# Nanobody design against Mycoplasma SmpB

A tyrosine on a strand of the target, the SsrA-binding protein SmpB from Mycoplasma, offers a binder both an aromatic ring to lean on and a hydroxyl to hydrogen-bond with. The starting nanobody uses both.

Target sequence: MAKVIAKNPLARWNFDLLETYQAGLVLEGWEVKSIRQKKVDLRGAYCLFRKQELYVVNMHVDRYMNAEGNEKRDRKLLLKKQELRKLALSQKMRGLTIVPVTLTLSPRGLVKLTIALGRGKSKFDKREKIKERDQLRQNRSYF

Starting nanobody: QVQLVESGGGLVQPGRSLRLSCAASGYTIRGRLLAWYRQAPGKQRELVASILNARYTFYADSVKGRFTISRDNGKNTVYLQMNSLKPEDTAVYYCNVAALGYWGQGTQVTVSS

Co-folded model of the target and the binder:
Amino acid sequence: MAKVIAKNPLARWNFDLLETYQAGLVLEGWEVKSIRQKKVDLRGAYCLFRKQELYVVNMHVDRYMNAEGNEKRDRKLLLKKQELRKLALSQKMRGLTIVPVTLTLSPRGLVKLTIALGRGKSKFDKREKIKERDQLRQNRSYF
Amino acid sequence: QVQLVESGGGLVQPGRSLRLSCAASGYTIRGRLLAWYRQAPGKQRELVASILNARYTFYADSVKGRFTISRDNGKNTVYLQMNSLKPEDTAVYYCNVAALGYWGQGTQVTVSS
Repeated sequence: MAKVIAKNPLARWNFDLLETYQAGLVLEGWEVKSIRQKKVDLRGAYCLFRKQELYVVNMHVDRYMNAEGNEKRDRKLLLKKQELRKLALSQKMRGLTIVPVTLTLSPRGLVKLTIALGRGKSKFDKREKIKERDQLRQNRSYF
Repeated sequence: QVQLVESGGGLVQPGRSLRLSCAASGYTIRGRLLAWYRQAPGKQRELVASILNARYTFYADSVKGRFTISRDNGKNTVYLQMNSLKPEDTAVYYCNVAALGYWGQGTQVTVSS
């Protein structure tokens, strides 16, 4: 049974989540130790492609003791080639964002990241339209 | 055909301000996560700021309090207001729609005495 390490509380608040995938991550030893202590923050993280590889960006992992390293470095995600092709096509053709949802630790100690294709929620739904009209000068941009 | 065009860069003295713009055409930015990245010579491209909406914005620690990302969905444009510029901010700045992976030509910002 996988242990939940972190959730991205902003994912479902800000996106309509569609297809999900489970990915591995390329991690340094100190990062694994910090993740096992739940010293990780997924808020504001997202995924993007670079050179046909998928990376999670803006994922924070606290330093472990005296480790040297970048706490917010881009981290390569490990997925099957066909999953990467599917994600890349969906992102480009449907204009979706790839959003990290949940970080888990397997019983064998493998770190896994659940990611989802997401569509940003409109601020102009019925309830948000009222708020936007009242916030004329506070919110010059939305989404 | 989708295009992202960055503008507003230049040569400025430390402490001054610049406002970068990124206009999108052929693609509606509403509902999309937008970001500014920068790349200094010999360094990897790094995230500067990102925005989905007013409640979903993030900044690199090195620019917090000095830079403000914003968007105007009506003009299909994302902005980066850069105040209190430092020599360390010298880089080519790129805008990005996270869903599309586009990297335009960028706009050069140089902060020098």

Numbering runs sequentially along each chain, without an antibody scheme. The tyrosine is target Y46: binder L33 and A98 rest against it, and framework Y37 hydrogen-bonds to it. In the binder's CDR2, L52, N53, Y56 and F58 cover a patch formed by target L10, N14, F15, R43 and G44. CDR1 reaches target G95 and G120, while CDR3 meets target Q91.

All structures and outcomes here are computed, and none has been confirmed by experiment. Each round mutates the baseline, the best design so far, and is compared with it.

Round 1. For N53D with A98L, the predicted effect on binding is unfavorable. Binder N53 hydrogen-bonds to target N14, and A98 sits against target Y46. Aspartate gives up the amide's donor group and leucine needs more room, but the variant cannot be placed reliably, and either could be responsible. Both are dropped.

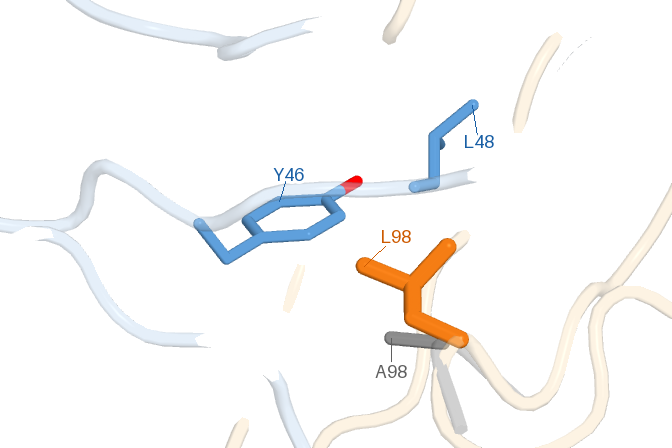
A98L is laid onto the earlier pose near target Y46 and L48, with the old side chain gray, the new one orange and target residues blue. Here and below, any dashes link polar atoms that lie close in one sampled model; a bond that most other predictions lack is treated as absent in the text.

Round 2. Adding F58Y to the binder is expected to weaken binding. This CDR2 phenylalanine lies against target L10, R43 and G44. Tyrosine adds only a hydroxyl, which may lack room or a polar partner there, although no dependable structure emerges to show it. F58 stays.

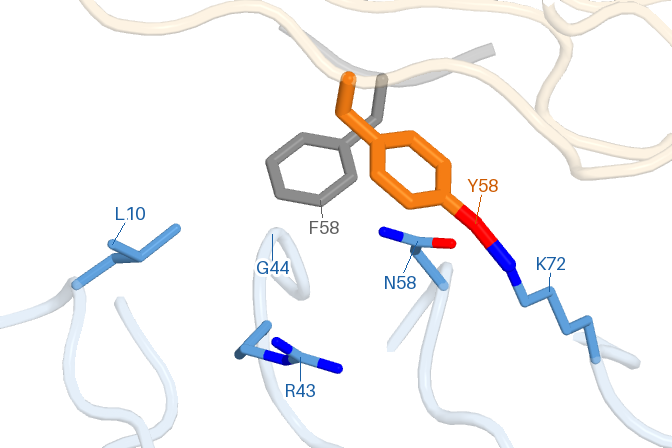
F58Y is shown with target L10, R43, G44, N58 and K72.

Round 3. After L33T and F58Y, the predicted affinity is lower. Threonine offers less nonpolar surface than the CDR1 leucine that touches target Y46. The variant's placement is uncertain, however, and F58Y is already unfavorable alone, so little can be inferred about L33T. The starting design remains the baseline.

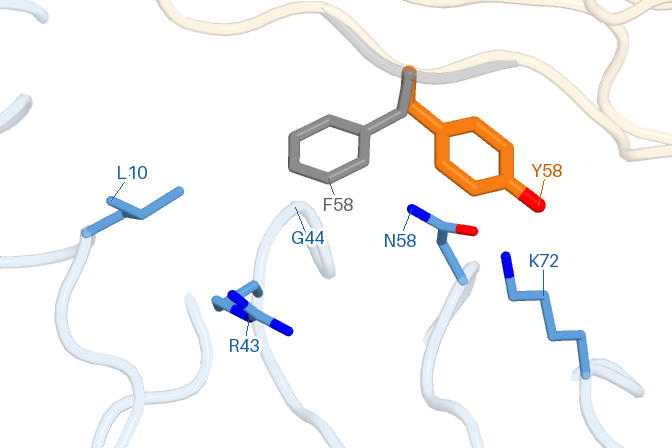
F58Y is overlaid on the earlier pose beside target L10, R43 and G44.

Round 4. G101D has a favorable predicted effect on binding. The CDR3 glycine has no stable partner, whereas aspartate lies against target F49 and R50 and hydrogen-bonds to the backbone of target K51. An acidic group plausibly suits this basic stretch. The binder shifts, bringing its A99 onto target Y46 and L48 and its L100 onto target K92. Binder G31 loses its backbone bond to target G120, and binder A98 leaves Y46. G101D enters the baseline.

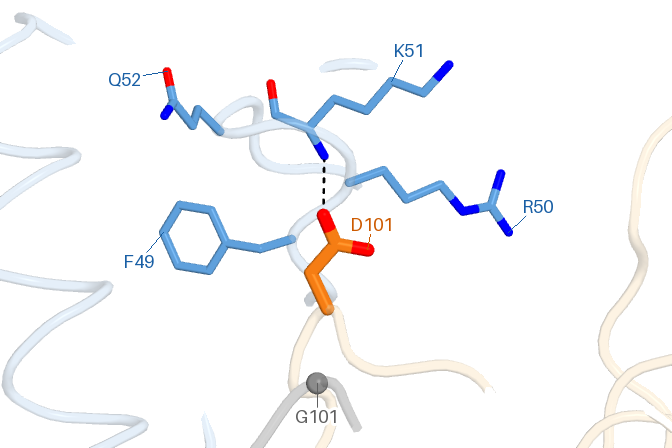
G101D is shown with target F49, R50, K51 and Q52.

Round 5. Adding A98N and L100G is predicted to tighten binding. Binder N98 keeps alanine's backbone hydrogen bond to target Q91, rests on target Y46, and adds hydrogen bonds to target Q91, T97 and the C47 backbone. An amide can both donate and accept, which seems to suit these polar groups. Binder G100 trades leucine's packing against target Q91 and K92 for a bond between its own backbone and that of Q91. As the pose adjusts, binder A99 moves from target Y46 and L48 to G95 and L96, and binder D101 leaves target F49. Both mutations are carried forward, their separate contributions unknown.

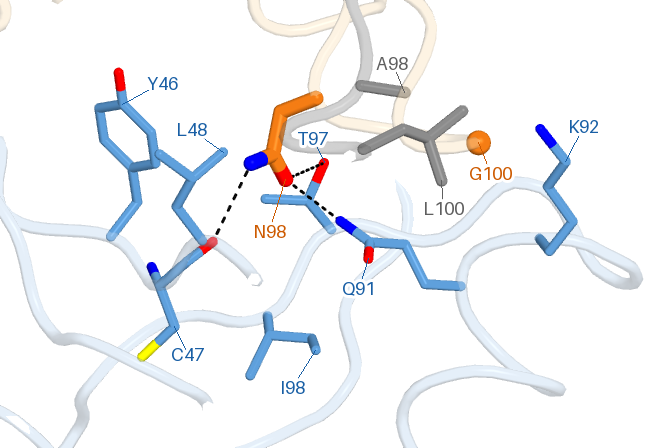
A98N and L100G are shown with target Y46, C47, Q91, K92 and T97.

Round 6. After Y56R and F58P, the computed affinity is much lower. Both CDR2 rings cover target L10 and G44, and Y56 also meets target N14, F15 and the A45 backbone. Arginine brings charge to a partly nonpolar patch, and proline may distort the binder's backbone, but no trustworthy complex distinguishes these explanations. Neither is kept.

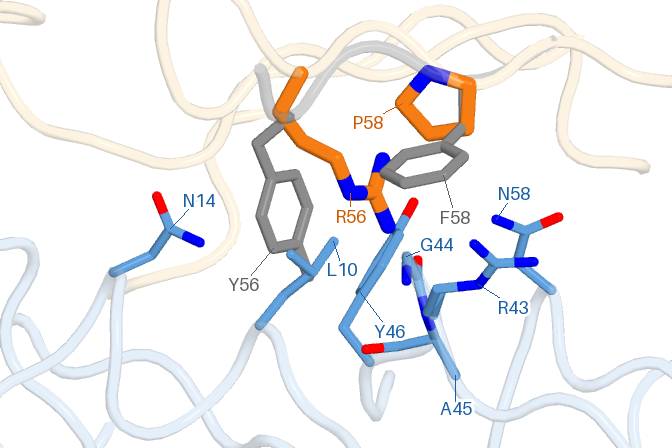
Y56R and F58P are overlaid on the earlier pose near target L10, N14, R43, G44 and A45.

Round 7. For N98S with A99S, the modelled effect on binding is strongly unfavorable. Serine may be too short to bridge target C47, Q91 and T97 as binder N98 does, and it makes position 99 polar beside target G95 and L96. With the variant's pose unresolved, both ideas remain inferences. The baseline stands.

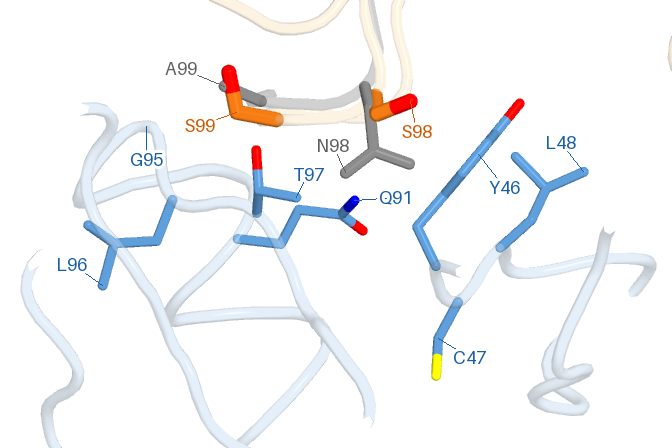
N98S and A99S are overlaid on the earlier pose near target C47, Q91, G95, L96 and T97.

Round 8. Introducing Y102R is expected to make binding weaker. The CDR3 tyrosine only grazes target K92, and arginine puts a positive charge near that lysine. The binder moves, gaining contacts through its R32 and L52, but its N98 loses hydrogen bonds to target C47 and T97 and its backbone bond to target Q91. Repulsion at the edge may thus unsettle the loop. Y102 stays.

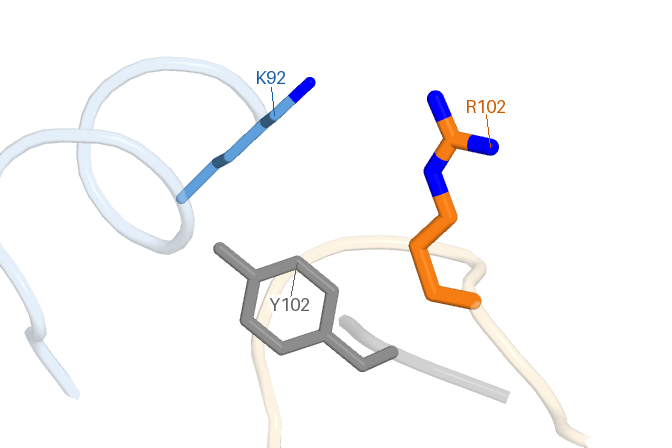
Y102R is shown beside target K92.

Round 9. After G31Y and F58I, the predicted affinity falls sharply. Binder G31 in CDR1 just brushes target G120, and a tyrosine may not fit there. Isoleucine replaces the flat ring over target L10, R43 and G44 with a branched group. No reliable pose shows which matters more, and both are discarded.

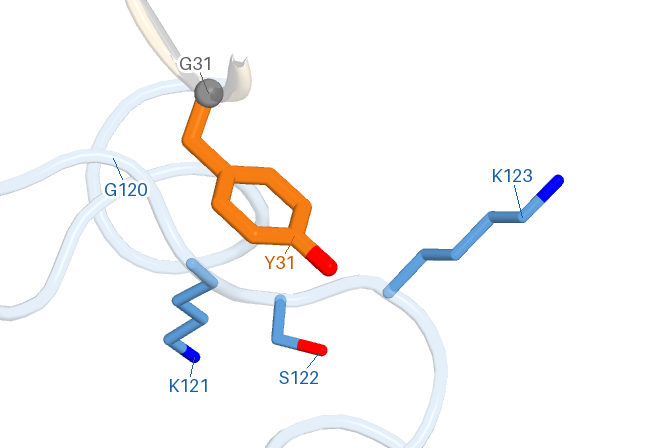
G31Y is overlaid on the earlier pose near target G120, K121, S122 and K123.

Round 10. R55G with F58Y has a strongly unfavorable predicted effect on binding. Binder R55 makes only glancing contact with target L10, though glycine could loosen CDR2. F58Y repeats a change that fared poorly alone on an earlier baseline. The complex is too uncertain to reveal what glycine contributes, and the pair is dropped.

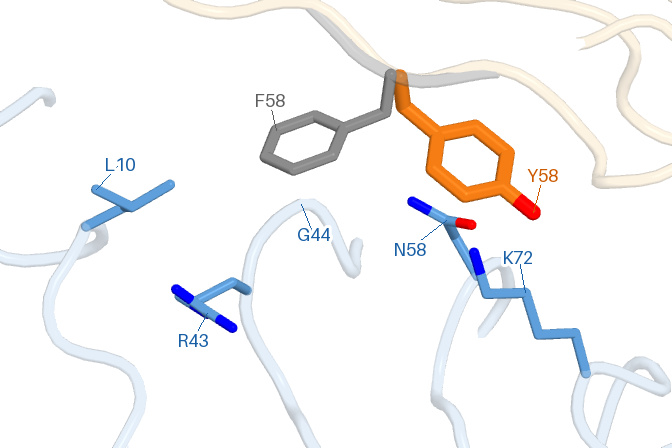
F58Y is laid onto the earlier pose among target L10, R43, G44, N58 and K72.

Round 11. Adding N53S is predicted to make binding much weaker. The CDR2 asparagine hydrogen-bonds to target N14, while serine finds no lasting contact. The pose shifts, binder L52 and Y56 both lose touch with N14, and Y56 loses its bond to the target A45 backbone. The longer amide appears to hold this part of the loop in place. N53 stays.

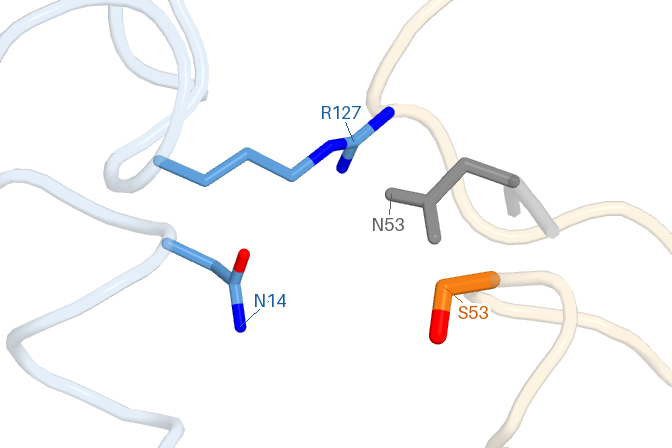
N53S is shown with target N14 and R127.

Round 12. After N98F and A99I, the modelled affinity is far lower. Phenylalanine cannot supply the side-chain hydrogen bonds of binder N98 around target C47, Q91 and T97, and isoleucine adds bulk against target G95 and L96. Lost bonds, crowding or both could explain the result, but the variant has no settled pose. Neither mutation is retained.

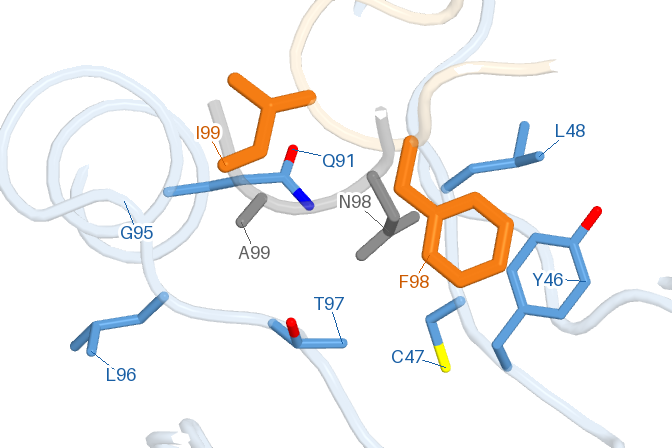
N98F and A99I are shown with target Y46, C47, Q91, L96 and T97.

Round 13. For L33N with A35I, the computed effect on binding is strongly unfavorable. Both CDR1 positions face target Y46, with L33 pressed against it and A35 at the fringe. Asparagine makes a nonpolar contact polar, and isoleucine may crowd the ring. No credible placement tests either idea, and the baseline is unchanged.

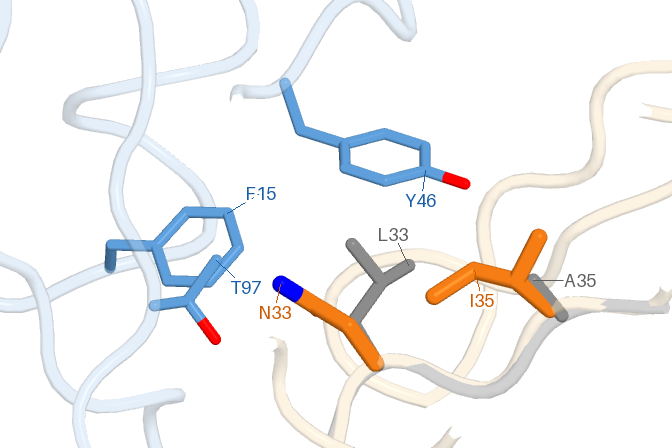
L33N and A35I are overlaid on the earlier pose near target F15, Y46 and T97.

Round 14. Adding R32K and Y56W is expected to strengthen binding. Binder R32 skims target G95, and K32 has no steady partner. Binder W56 keeps tyrosine's contacts with target L10, F15 and G44 and reaches Y46, giving up target N14 and the A45 backbone bond. Elsewhere, binder N98 loses its bond to target T97, and binder A99 leaves G95. The larger ring bridging toward Y46 is a plausible source of the gain, but neither mutation is tested alone. Both join the baseline.

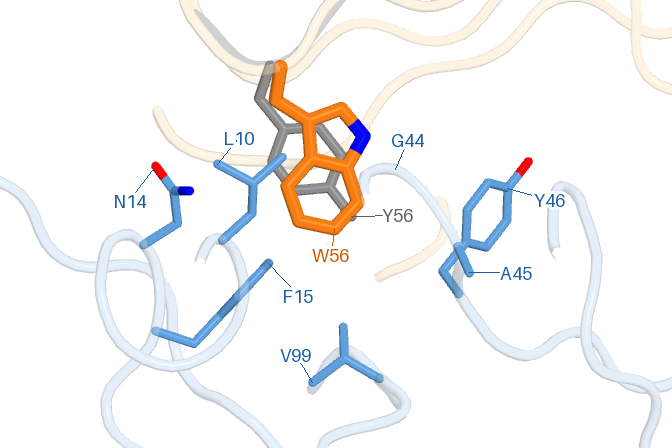
Y56W is shown with target L10, N14, F15, G44, A45 and Y46.

Round 15. After R30H, the predicted affinity is about the same. The CDR1 arginine makes no consistent contact, while histidine settles against target F124. That contact lies outside the main site and apparently adds little. The baseline keeps R30.

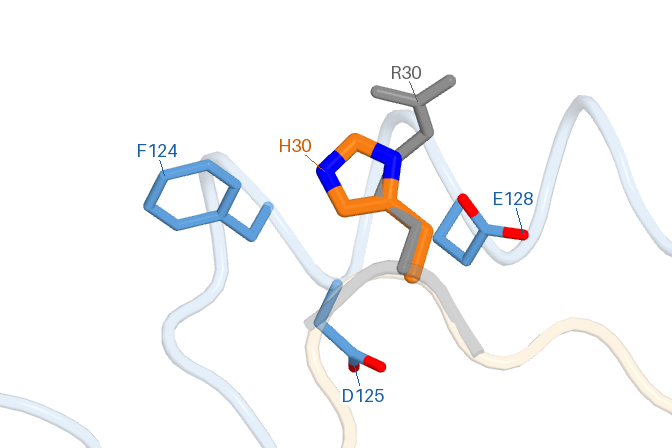
R30H is shown with target F124, D125 and E128.

Round 16. W56G with A99Y has a strongly unfavorable modelled effect on binding. Glycine removes the binder ring spanning target L10, F15, G44 and Y46, while tyrosine puts a large ring where alanine meets target L96. A gap in one place and crowding in the other are both plausible, though the bound arrangement is unresolved. Both are dropped.

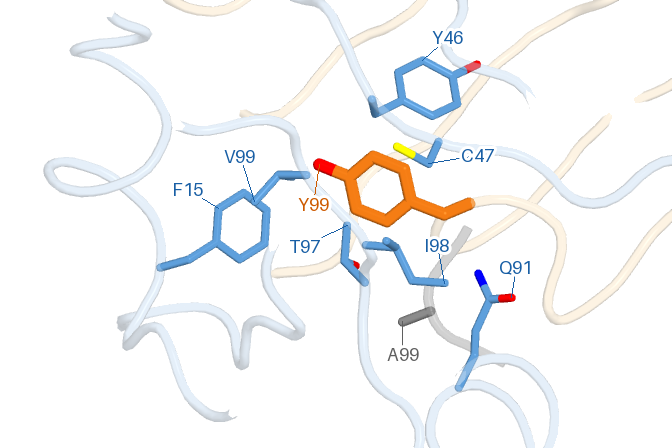
A99Y is overlaid on the earlier pose near target Y46, C47, Q91 and T97.

Round 17. Introducing W56Y and D101G, both returns to starting residues, is predicted to weaken binding. Binder Y56 regains target N14 and the A45 backbone bond but lacks the contact with target Y46, which framework L47 also loses. Binder D101 by now rests on target Q91, which glycine hardly reaches. The restored contacts seem not to repay these losses, though the cost cannot be split between the mutations. W56 and D101 stay.

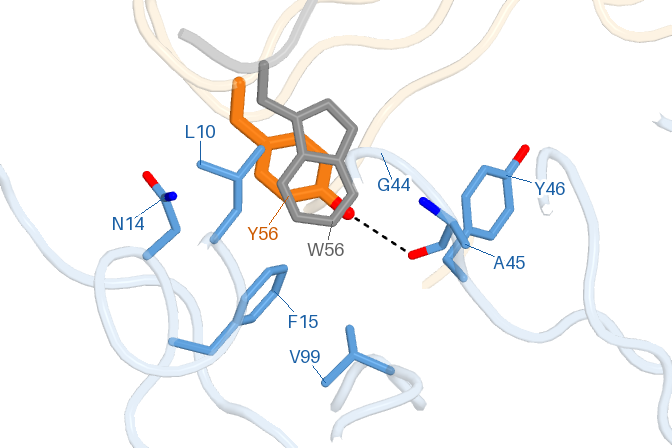
W56Y is shown with target L10, N14, F15, G44, A45 and Y46.

Round 18. After A99L, the computed affinity is much lower. Binder A99 fits against target L96, and the leucine variant yields no dependable complex. Since leucine is also nonpolar, size is the likely problem. That agrees with the paired rounds containing isoleucine and tyrosine here, while the serine round may reflect polarity or the loss of binder N98. A99 stays.

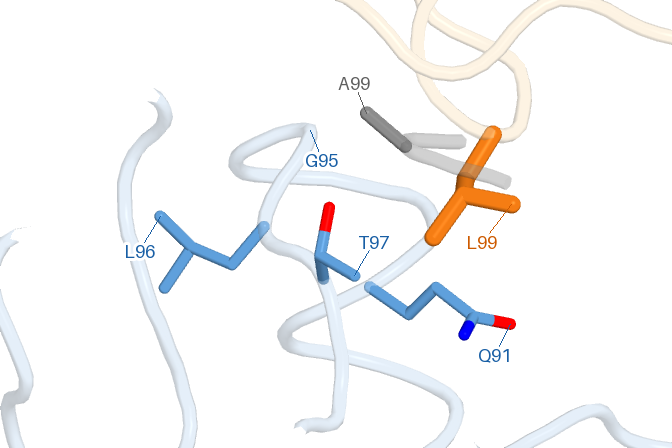
A99L is shown with target Q91, G95, L96 and T97.

The best design overall comes from round 14 and carries R32K, Y56W, A98N, L100G and G101D. Its predicted binding is far better than that of the start, and its interface is modelled with confidence.

Final nanobody: QVQLVESGGGLVQPGRSLRLSCAASGYTIRGKLLAWYRQAPGKQRELVASILNARWTFYADSVKGRFTISRDNGKNTVYLQMNSLKPEDTAVYYCNVNAGDYWGQGTQVTVSS

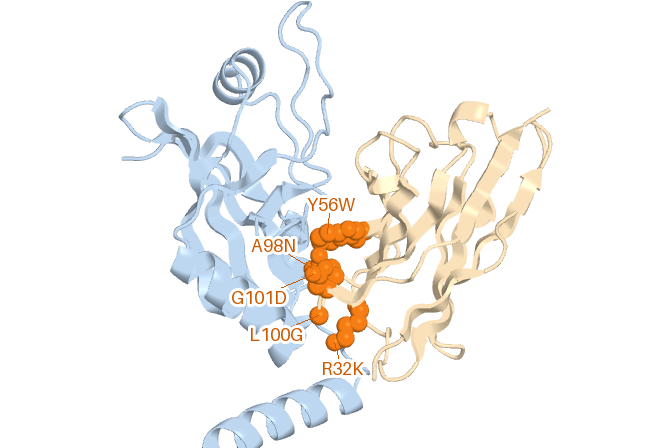
The final complex has the target in pale blue and the binder in pale orange, with side chains that differ from the start as orange spheres.

The predictions favor a binder that surrounds target Y46, here with binder L33, L47, W56 and N98 and a hydrogen bond from Y37. Framework Y37 and W103 also cover target L48, although neither is varied. In CDR2, the preference is for a large aromatic at 56 and phenylalanine at 58 over target L10 and G44, with asparagine at 53 to reach target N14.

In CDR3, the favored combination is asparagine at 98 for target C47 and Q91, a small alanine at 99 against target L96, glycine at 100 with backbone bonds to target Q91 and K92, and aspartate at 101. Single mutations support binder N53, F58, A99 and D101, whereas the case for W56, N98 and G100 rests on paired changes and their contacts.

The predictions argue against extra bulk at binder position 99, a hydroxyl on the ring at 58, shortening 53 to serine, and positive charge at 102 beside target K92. With less certainty about the individual cause, they also disfavor stripping the CDR2 rings or replacing the amide at 98.